A leucine on a loop, a greasy spot among positively charged arginines, is the most distinctive residue of this binding site. It belongs to the target, an AlpA family transcriptional regulator from Burkholderiales. The binder is a helical miniprotein of 94 residues.

Target sequence: MKNTTAAPVVSPSIDTAPPPTLPAIGLSTWAQIDPFLPIGRETWRKLVRAGKAPQPIRLSLTCVAYRNEEVHKYLADPLGYRA

Starting binder: NNNNSEELEEELMDILFDIVEIVMDLAEKGYISRRLSDRIKRYAFKIQRRPRREYKEELVRLLIRARRSGIPKGYRESIQELIDRLERVIREMQ

In silico complex, binder last:
Amino acid sequence: MKNTTAAPVVSPSIDTAPPPTLPAIGLSTWAQIDPFLPIGRETWRKLVRAGKAPQPIRLSLTCVAYRNEEVHKYLADPLGYRA
Amino acid sequence: NNNNSEELEEELMDILFDIVEIVMDLAEKGYISRRLSDRIKRYAFKIQRRPRREYKEELVRLLIRARRSGIPKGYRESIQELIDRLERVIREMQ
């Protein structure tokens, strides 16, 4: 019943699922950031290491996340971003 | 001095994080066995808790094994860089 089709389509592309948007705040993993980047994980790793990409929050040895605010800053100016 | 030792410890932690990230990626893609990936992760955890030289040396041997597992060239180059960084830290933290 209520499913939430509440808003009639504001999107003109009903037959294609849009990619998810990156949230403005909070934390995201590489898998969540990857769709918004034209570069691969190895290039990202090198940029992080050089201080030219958002620095990871290392929640544990096996769990790394990035602040969405910093990811958005990177996306706005990838060549000029500095951590 | 204290600053130099702190820099080496930070570099070691960066190396461990990078190692774990790349081997989890390789294992997820099926390029290395889960058993090899798990063993590498266990030694990274051992080093994180107590950075003993023999643990670091075993981690190097395991990374060489991963590098030889028929993985794509880009991954082989990244693993070799990690080996080189880890061997440098092993020498300098004595």

All structures and binding outcomes described here come from computer prediction, and none has been measured.

That leucine is the target's L61. At the start, it and its neighbour T62 are covered by F17, V20 and M24 on the binder's first helix and F45 and Q48 on its second. The target's R41, R45 and R49 lie on a helix and R58 on a strand, facing acidic binder residues such as D14, E21 and E81.

## Round 1

Q: Would swapping the starting design for a variant with L16->F and E21->S improve our binder?

A: No, it is a predicted setback. On the first helix, L16 only grazes the target's L61, while E21 rests against the target's R41 and R45 and forms a salt bridge with R45. The variant has no reliable placement on the target. Serine may be too short to reach those arginines, but this round cannot separate the two mutations. Neither is kept.

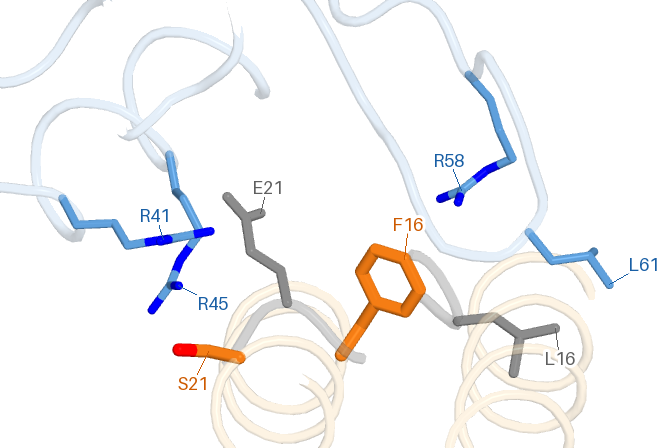
E21->S and L16->F, with old side chains in gray, new ones in orange and the target's R41, R45, R58 and L61 in blue. Throughout, dashed lines are the polar contacts of just the one model drawn; the text follows the consensus of the predictions, so the two can differ.

## Round 2

Q: Pick the word for the F17->W variant's binding: stronger or weaker?

A: Weaker, by prediction. F17, on the first helix, lies against the target's R58 and L61. With tryptophan there, no convincing complex emerges, perhaps because the double ring fits this space poorly. The starting design stays.

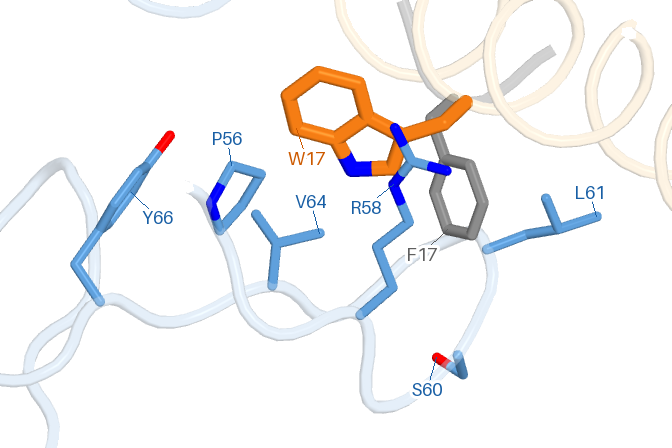
F17->W with the target's R58, S60, L61 and V64.

## Round 3

Q: Can you tell whether E21->R damages the interface?

A: Yes, predicted binding suffers. The mutation replaces the first-helix glutamate that pairs with the target's R45, and the binder's position becomes uncertain. A positive side chain is plausibly repelled by the target's R41 and R45. The mutation is dropped.

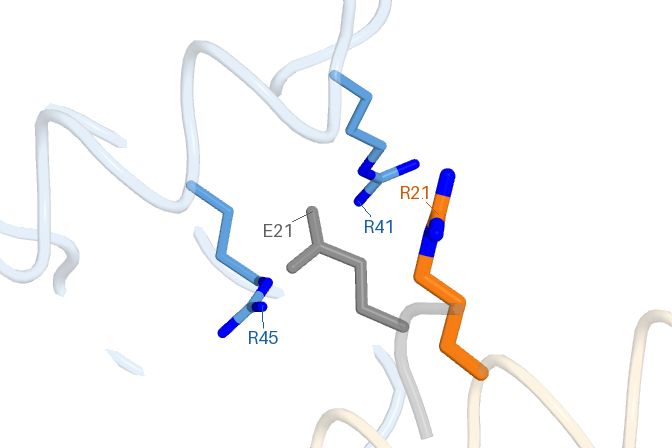
E21->R with the target's R41 and R45.

## Round 4

Q: Would adopting L16->F alone give us a better binder?

A: No, the model sees a setback. L16 sits at the rim of the interface, just brushing the target's L61, yet the variant finds no dependable way to dock. So slight a contact does not explain the result, though the larger ring might crowd its surroundings. Leucine stays.

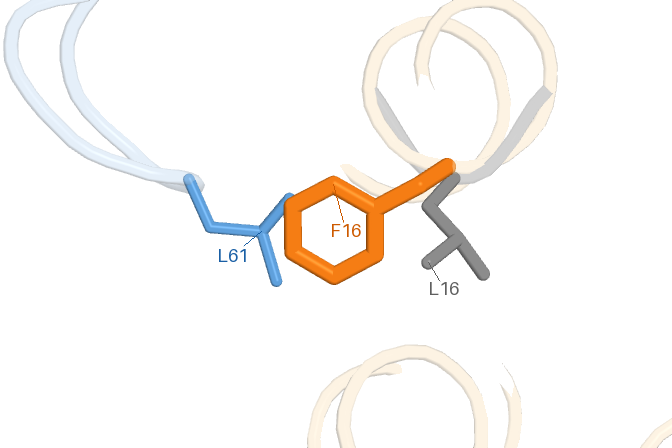
The L16->F variant laid onto the earlier design's pose, with the target's L61.

## Round 5

Q: Is binding stronger or weaker with E11->R?

A: It is computed to be weaker. E11, on the first helix, is only just within reach of the target's R49, and the arginine variant cannot be placed with confidence. Reversing the charge may turn a mild attraction into repulsion. The starting design remains the best design so far.

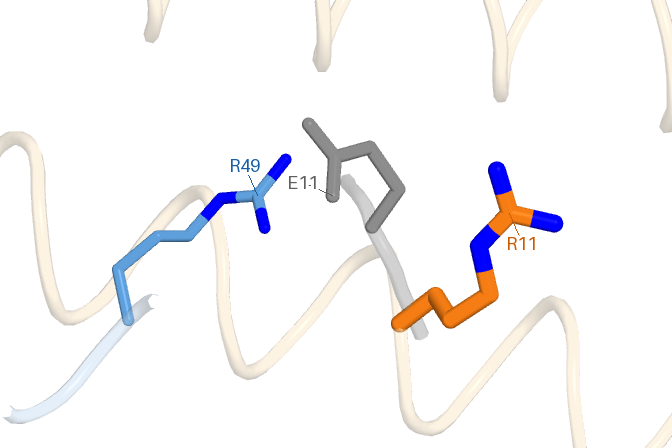
E11->R with the target's R49.

## Round 6

Q: Does M13->I harm the interface between binder and target?

A: Yes, binding is expected to suffer. M13 makes glancing contact with the target's R58, and with isoleucine the docking is unresolved. A side chain that branches near the backbone may suit the first helix less well, but the contacts offer no clear cause. Methionine is retained.

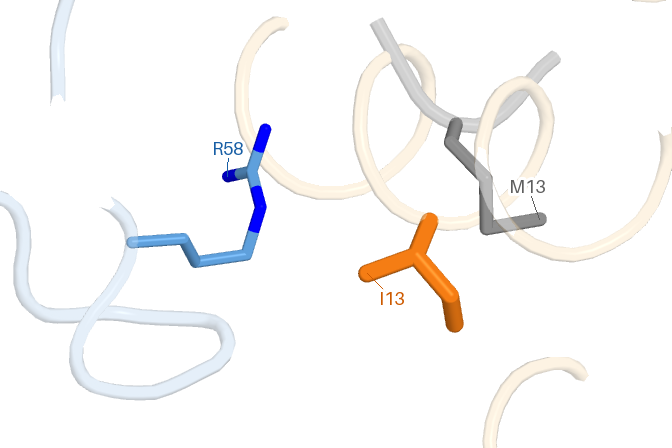
M13->I with the target's R58.

## Round 7

Q: Would trading the best design so far for the S5->E variant help?

A: Yes, it is a predicted improvement. Position 5 lies at the start of the first helix, where neither serine nor glutamate makes lasting contact with the target, so contacts do not explain the gain. Glutamate might stabilize the beginning of the helix or add distant attraction to the arginine-rich site. S5->E is carried forward.

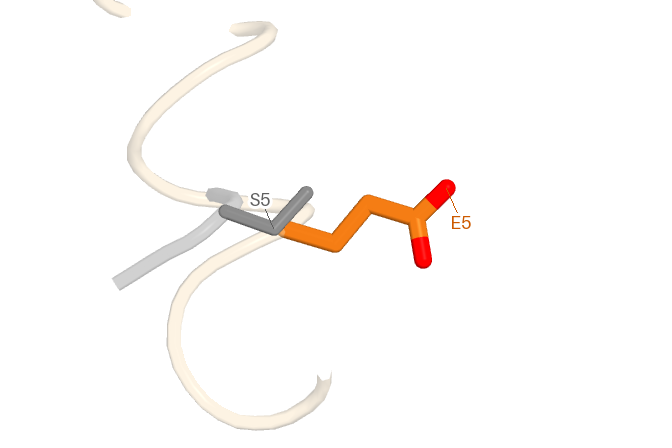
S5->E, with no target residue near enough to be drawn.

## Round 8

Q: Which word fits binding after E21->W: stronger or weaker?

A: Stronger, in the prediction. In the best design so far, E21 lies against the target's R41 and R45, its salt bridge now going to R41. Tryptophan gives up that bridge but still touches both arginines, and it also reaches the target's W30, W44 and V64. Its backbone hydrogen-bonds to R41, and it makes a hydrogen bond to that residue's backbone as well.

Elsewhere, the binder's D14 and D18 gain salt bridges with the target's R49, while the binder's R85 stops leaning on it. The likely lesson is that a hydrophobic patch lies beside the arginines, and a broad, uncharged ring covers it as glutamate, serine and arginine cannot. E21->W is kept.

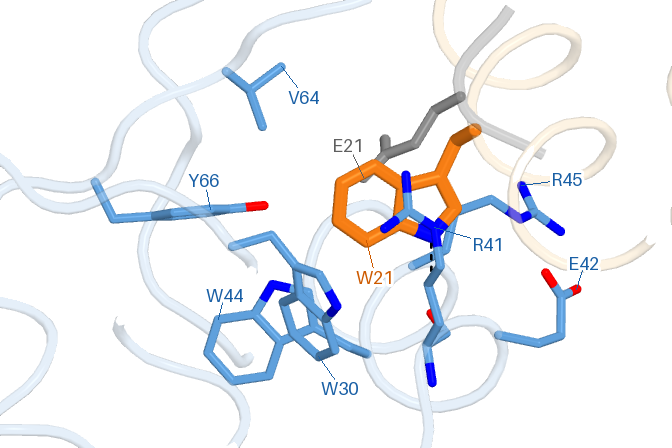
E21->W with the target's W30, R41, W44, R45 and V64.

## Round 9

Q: Can you say whether D18->W damages the interface?

A: Yes, modelled binding suffers badly. D18, on the first helix, rests on the target's R45 and forms salt bridges with R45 and R49. The variant has no trustworthy bound arrangement. Tryptophan removes the charge pairing and probably adds bulk where there is no pocket to receive it. Aspartate stays.

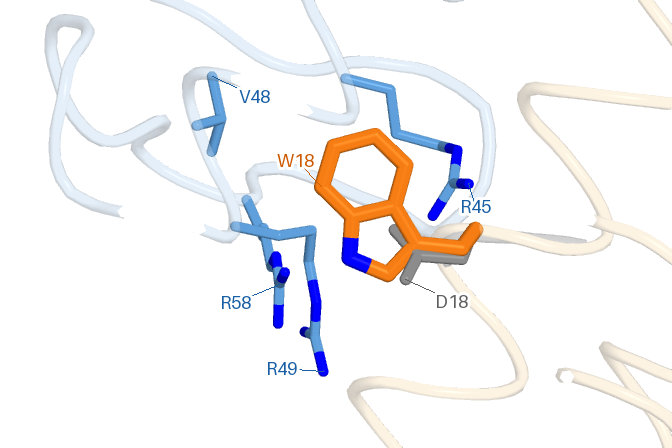
The D18->W variant laid onto the earlier design's pose, with the target's R45, V48, R49 and R58.

## Round 10

Q: Would switching to a variant with F17->E and V20->Y improve our binder?

A: No, a large setback is predicted. Before the change, these first-helix residues meet the target's strand and loop, F17 at R58 and V20 at L61 and T62. Afterwards the binder has no settled position. Glutamate could in principle pair with R58, but it sacrifices the ring's flat surface, and tyrosine may be too large against the loop. Either or both could be responsible, and both are discarded.

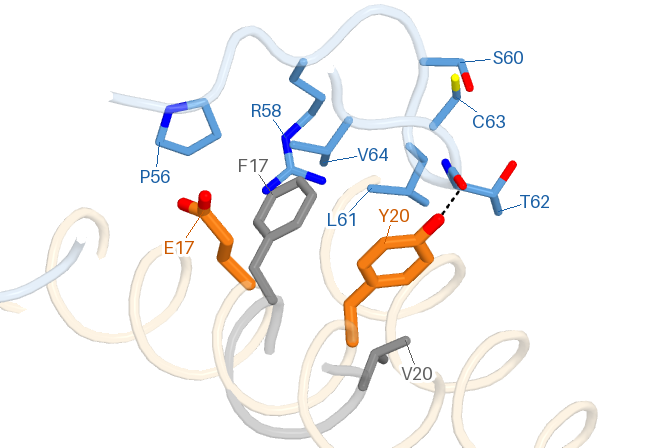
F17->E and V20->Y with the target's R58, S60, L61, T62 and V64.

## Round 11

Q: Stronger or weaker: how does the D25->W variant bind?

A: Far weaker, according to the model. D25, toward the end of the first helix, sits against the target's R41, and the tryptophan variant yields no credible docking. A small acidic side chain probably suits that arginine, whereas a big ring could compete for space with the binder's W21, one turn away. The mutation is not kept.

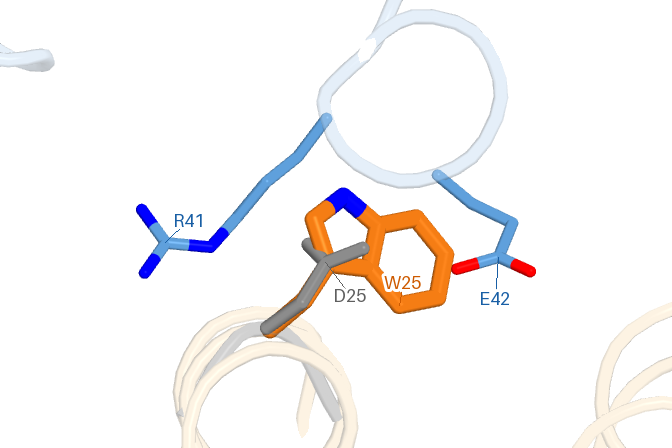
The D25->W variant laid onto the earlier design's pose, with the target's R41 and E42.

## Round 12

Q: Would you expect E10->R to damage the interface?

A: No, it is predicted to benefit binding. Neither the old glutamate nor the new arginine at this first-helix position touches the target consistently, so the contacts leave the result unexplained. One possibility is that arginine eases repulsion within a very acidic stretch of the binder. E10->R joins S5->E and E21->W in the best design so far.

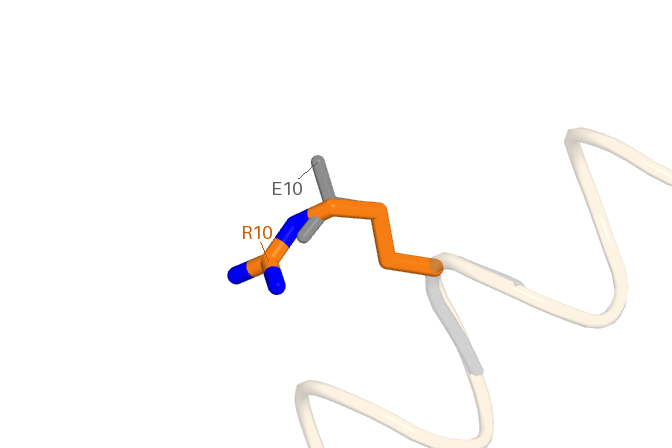
E10->R, with no target residue close enough to appear.

## Round 13

Q: Would a variant with D14->I and M24->W improve on the best design so far?

A: No, the computed setback is severe. On the first helix, D14 forms salt bridges with the target's R49 and R58, and M24 lies against the target's T62. The variant cannot be positioned reliably. Isoleucine cannot pair with arginine, and tryptophan may overfill the space by the loop, but their shares of the loss are unknown. Neither goes forward.

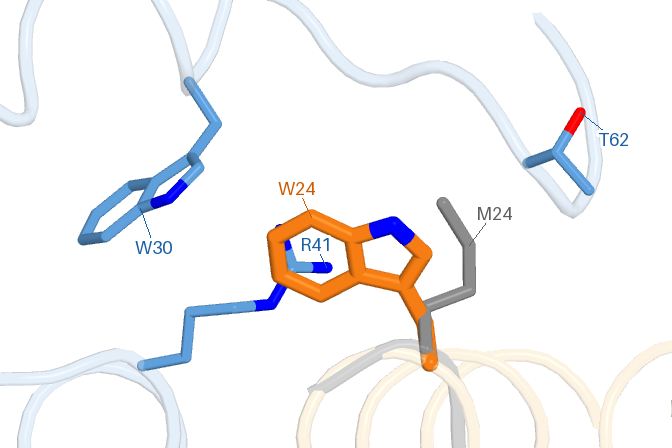
M24->W in the variant laid onto the earlier design's pose, with the target's W30, R41 and T62.

## Round 14

Q: Choose the word for binding with F17->M and F45->R: stronger or weaker?

A: Much weaker, as modelled. Beforehand, the binder's F17 touches the target's R58, S60 and L61, and F45, on the second helix, covers L61 and T62. The variant docks differently. Its M17 meets the target's P38, L75 and P78. Its new arginine forms a salt bridge with the target's D34, lies against P38 and I39, and hydrogen-bonds to the backbone of I39.

Removing both rings around L61 may loosen the hold on the original site, and the new contacts apparently do not compensate. Both mutations are dropped.

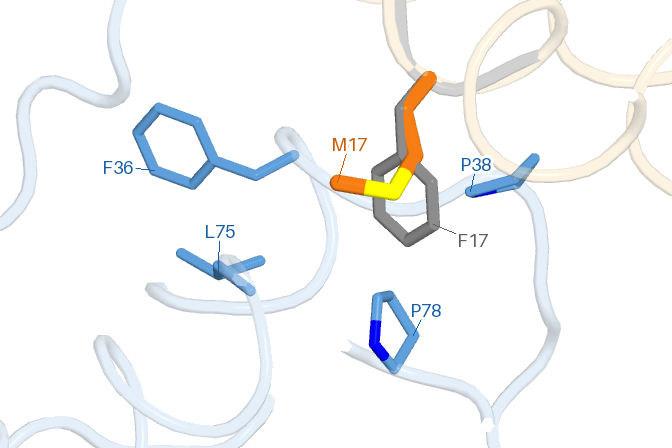
F17->M, with the old binder laid onto the new pose beside the target's F36, P38, L75 and P78.

## Round 15

Q: Do F17->Y and F45->K together damage the interface?

A: No, binding is expected to benefit. On the first helix, Y17 preserves the contacts with the target's R58, S60 and L61 and extends to V64. On the second, K45 loses the target's T62 but still rests on L61, presumably through the hydrocarbon part of its side chain.

Set beside the tryptophan, glutamate and methionine variants, this suggests that position 17 prefers a single aromatic ring. Neither mutation is tested alone, however, so the credit belongs to the pair. Both are carried forward.

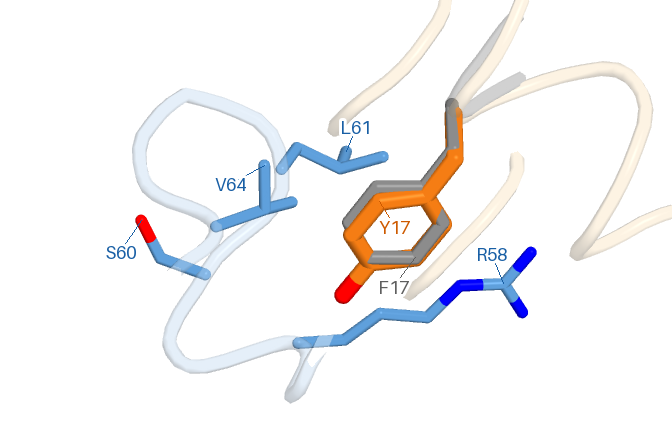
F17->Y with the target's R58, S60, L61 and V64.

## Round 16

Q: Would swapping the best design so far for the V20->N variant improve our binder?

A: No, it is a major predicted setback. V20, on the first helix, nestles against the target's L61 and T62, and with asparagine no well-defined complex appears. The two side chains are similar in size, so the likely problem is a polar amide facing a greasy surface. Valine stays.

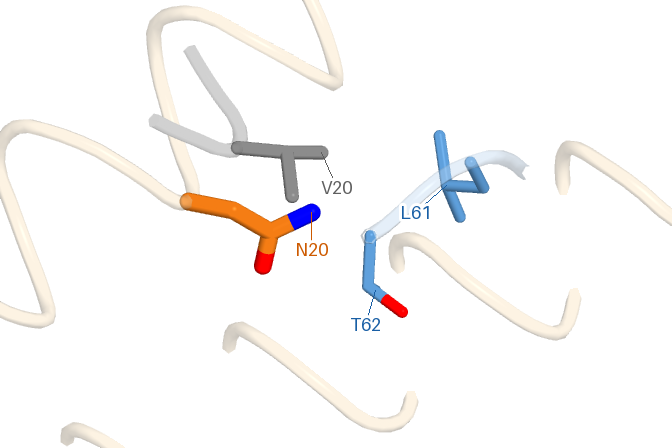
V20->N with the target's L61 and T62.

## The final design

The best design overall comes from round 15 and carries S5->E, E10->R, F17->Y, E21->W and F45->K. It is predicted to bind far better than the starting design, and its interface is modelled with confidence.

Final binder: NNNNEEELERELMDILYDIVWIVMDLAEKGYISRRLSDRIKRYAKKIQRRPRREYKEELVRLLIRARRSGIPKGYRESIQELIDRLERVIREMQ

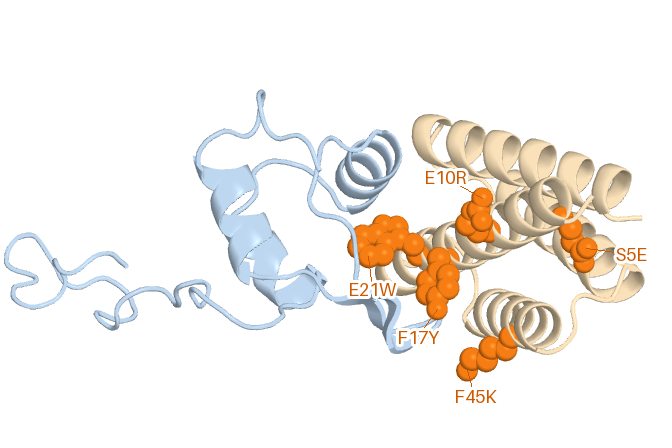
The whole final complex, with the target in pale blue, the binder in pale orange and the side chains that differ from the start as orange spheres.

## What this target wants

The predictions favor a first helix with a hydrophobic centre and acidic flanks. At the centre, tryptophan at binder position 21 reaches the target's W30, W44 and V64 alongside R41 and R45. Position 17 does best with a single aromatic ring against the target's R58 and L61, and position 20 with a small nonpolar side chain against L61 and T62. On the flanks, the binder's D14 and D18 pair with the target's R58 and R45 respectively, and D25 rests on R41.

Around this core, the binder's M24, K45 and Q48 line the target's loop, so position 45 need not be aromatic, at least alongside Y17. On the fourth helix, S78 hydrogen-bonds to the target's E42 and E81 pairs with its R49, though no round tests either. The predictions also favor E5 and R10 in the binder, for reasons that contacts do not reveal.

The predictions argue against arginine at binder positions 11 and 21, asparagine at 20, and tryptophan at 17, 18 or 25. Even the modest rim mutations M13->I and L16->F lower predicted binding. Extra bulk appears to pay where the target offers hydrophobic surface to cover, while the aspartates facing its arginines are best left small and acidic.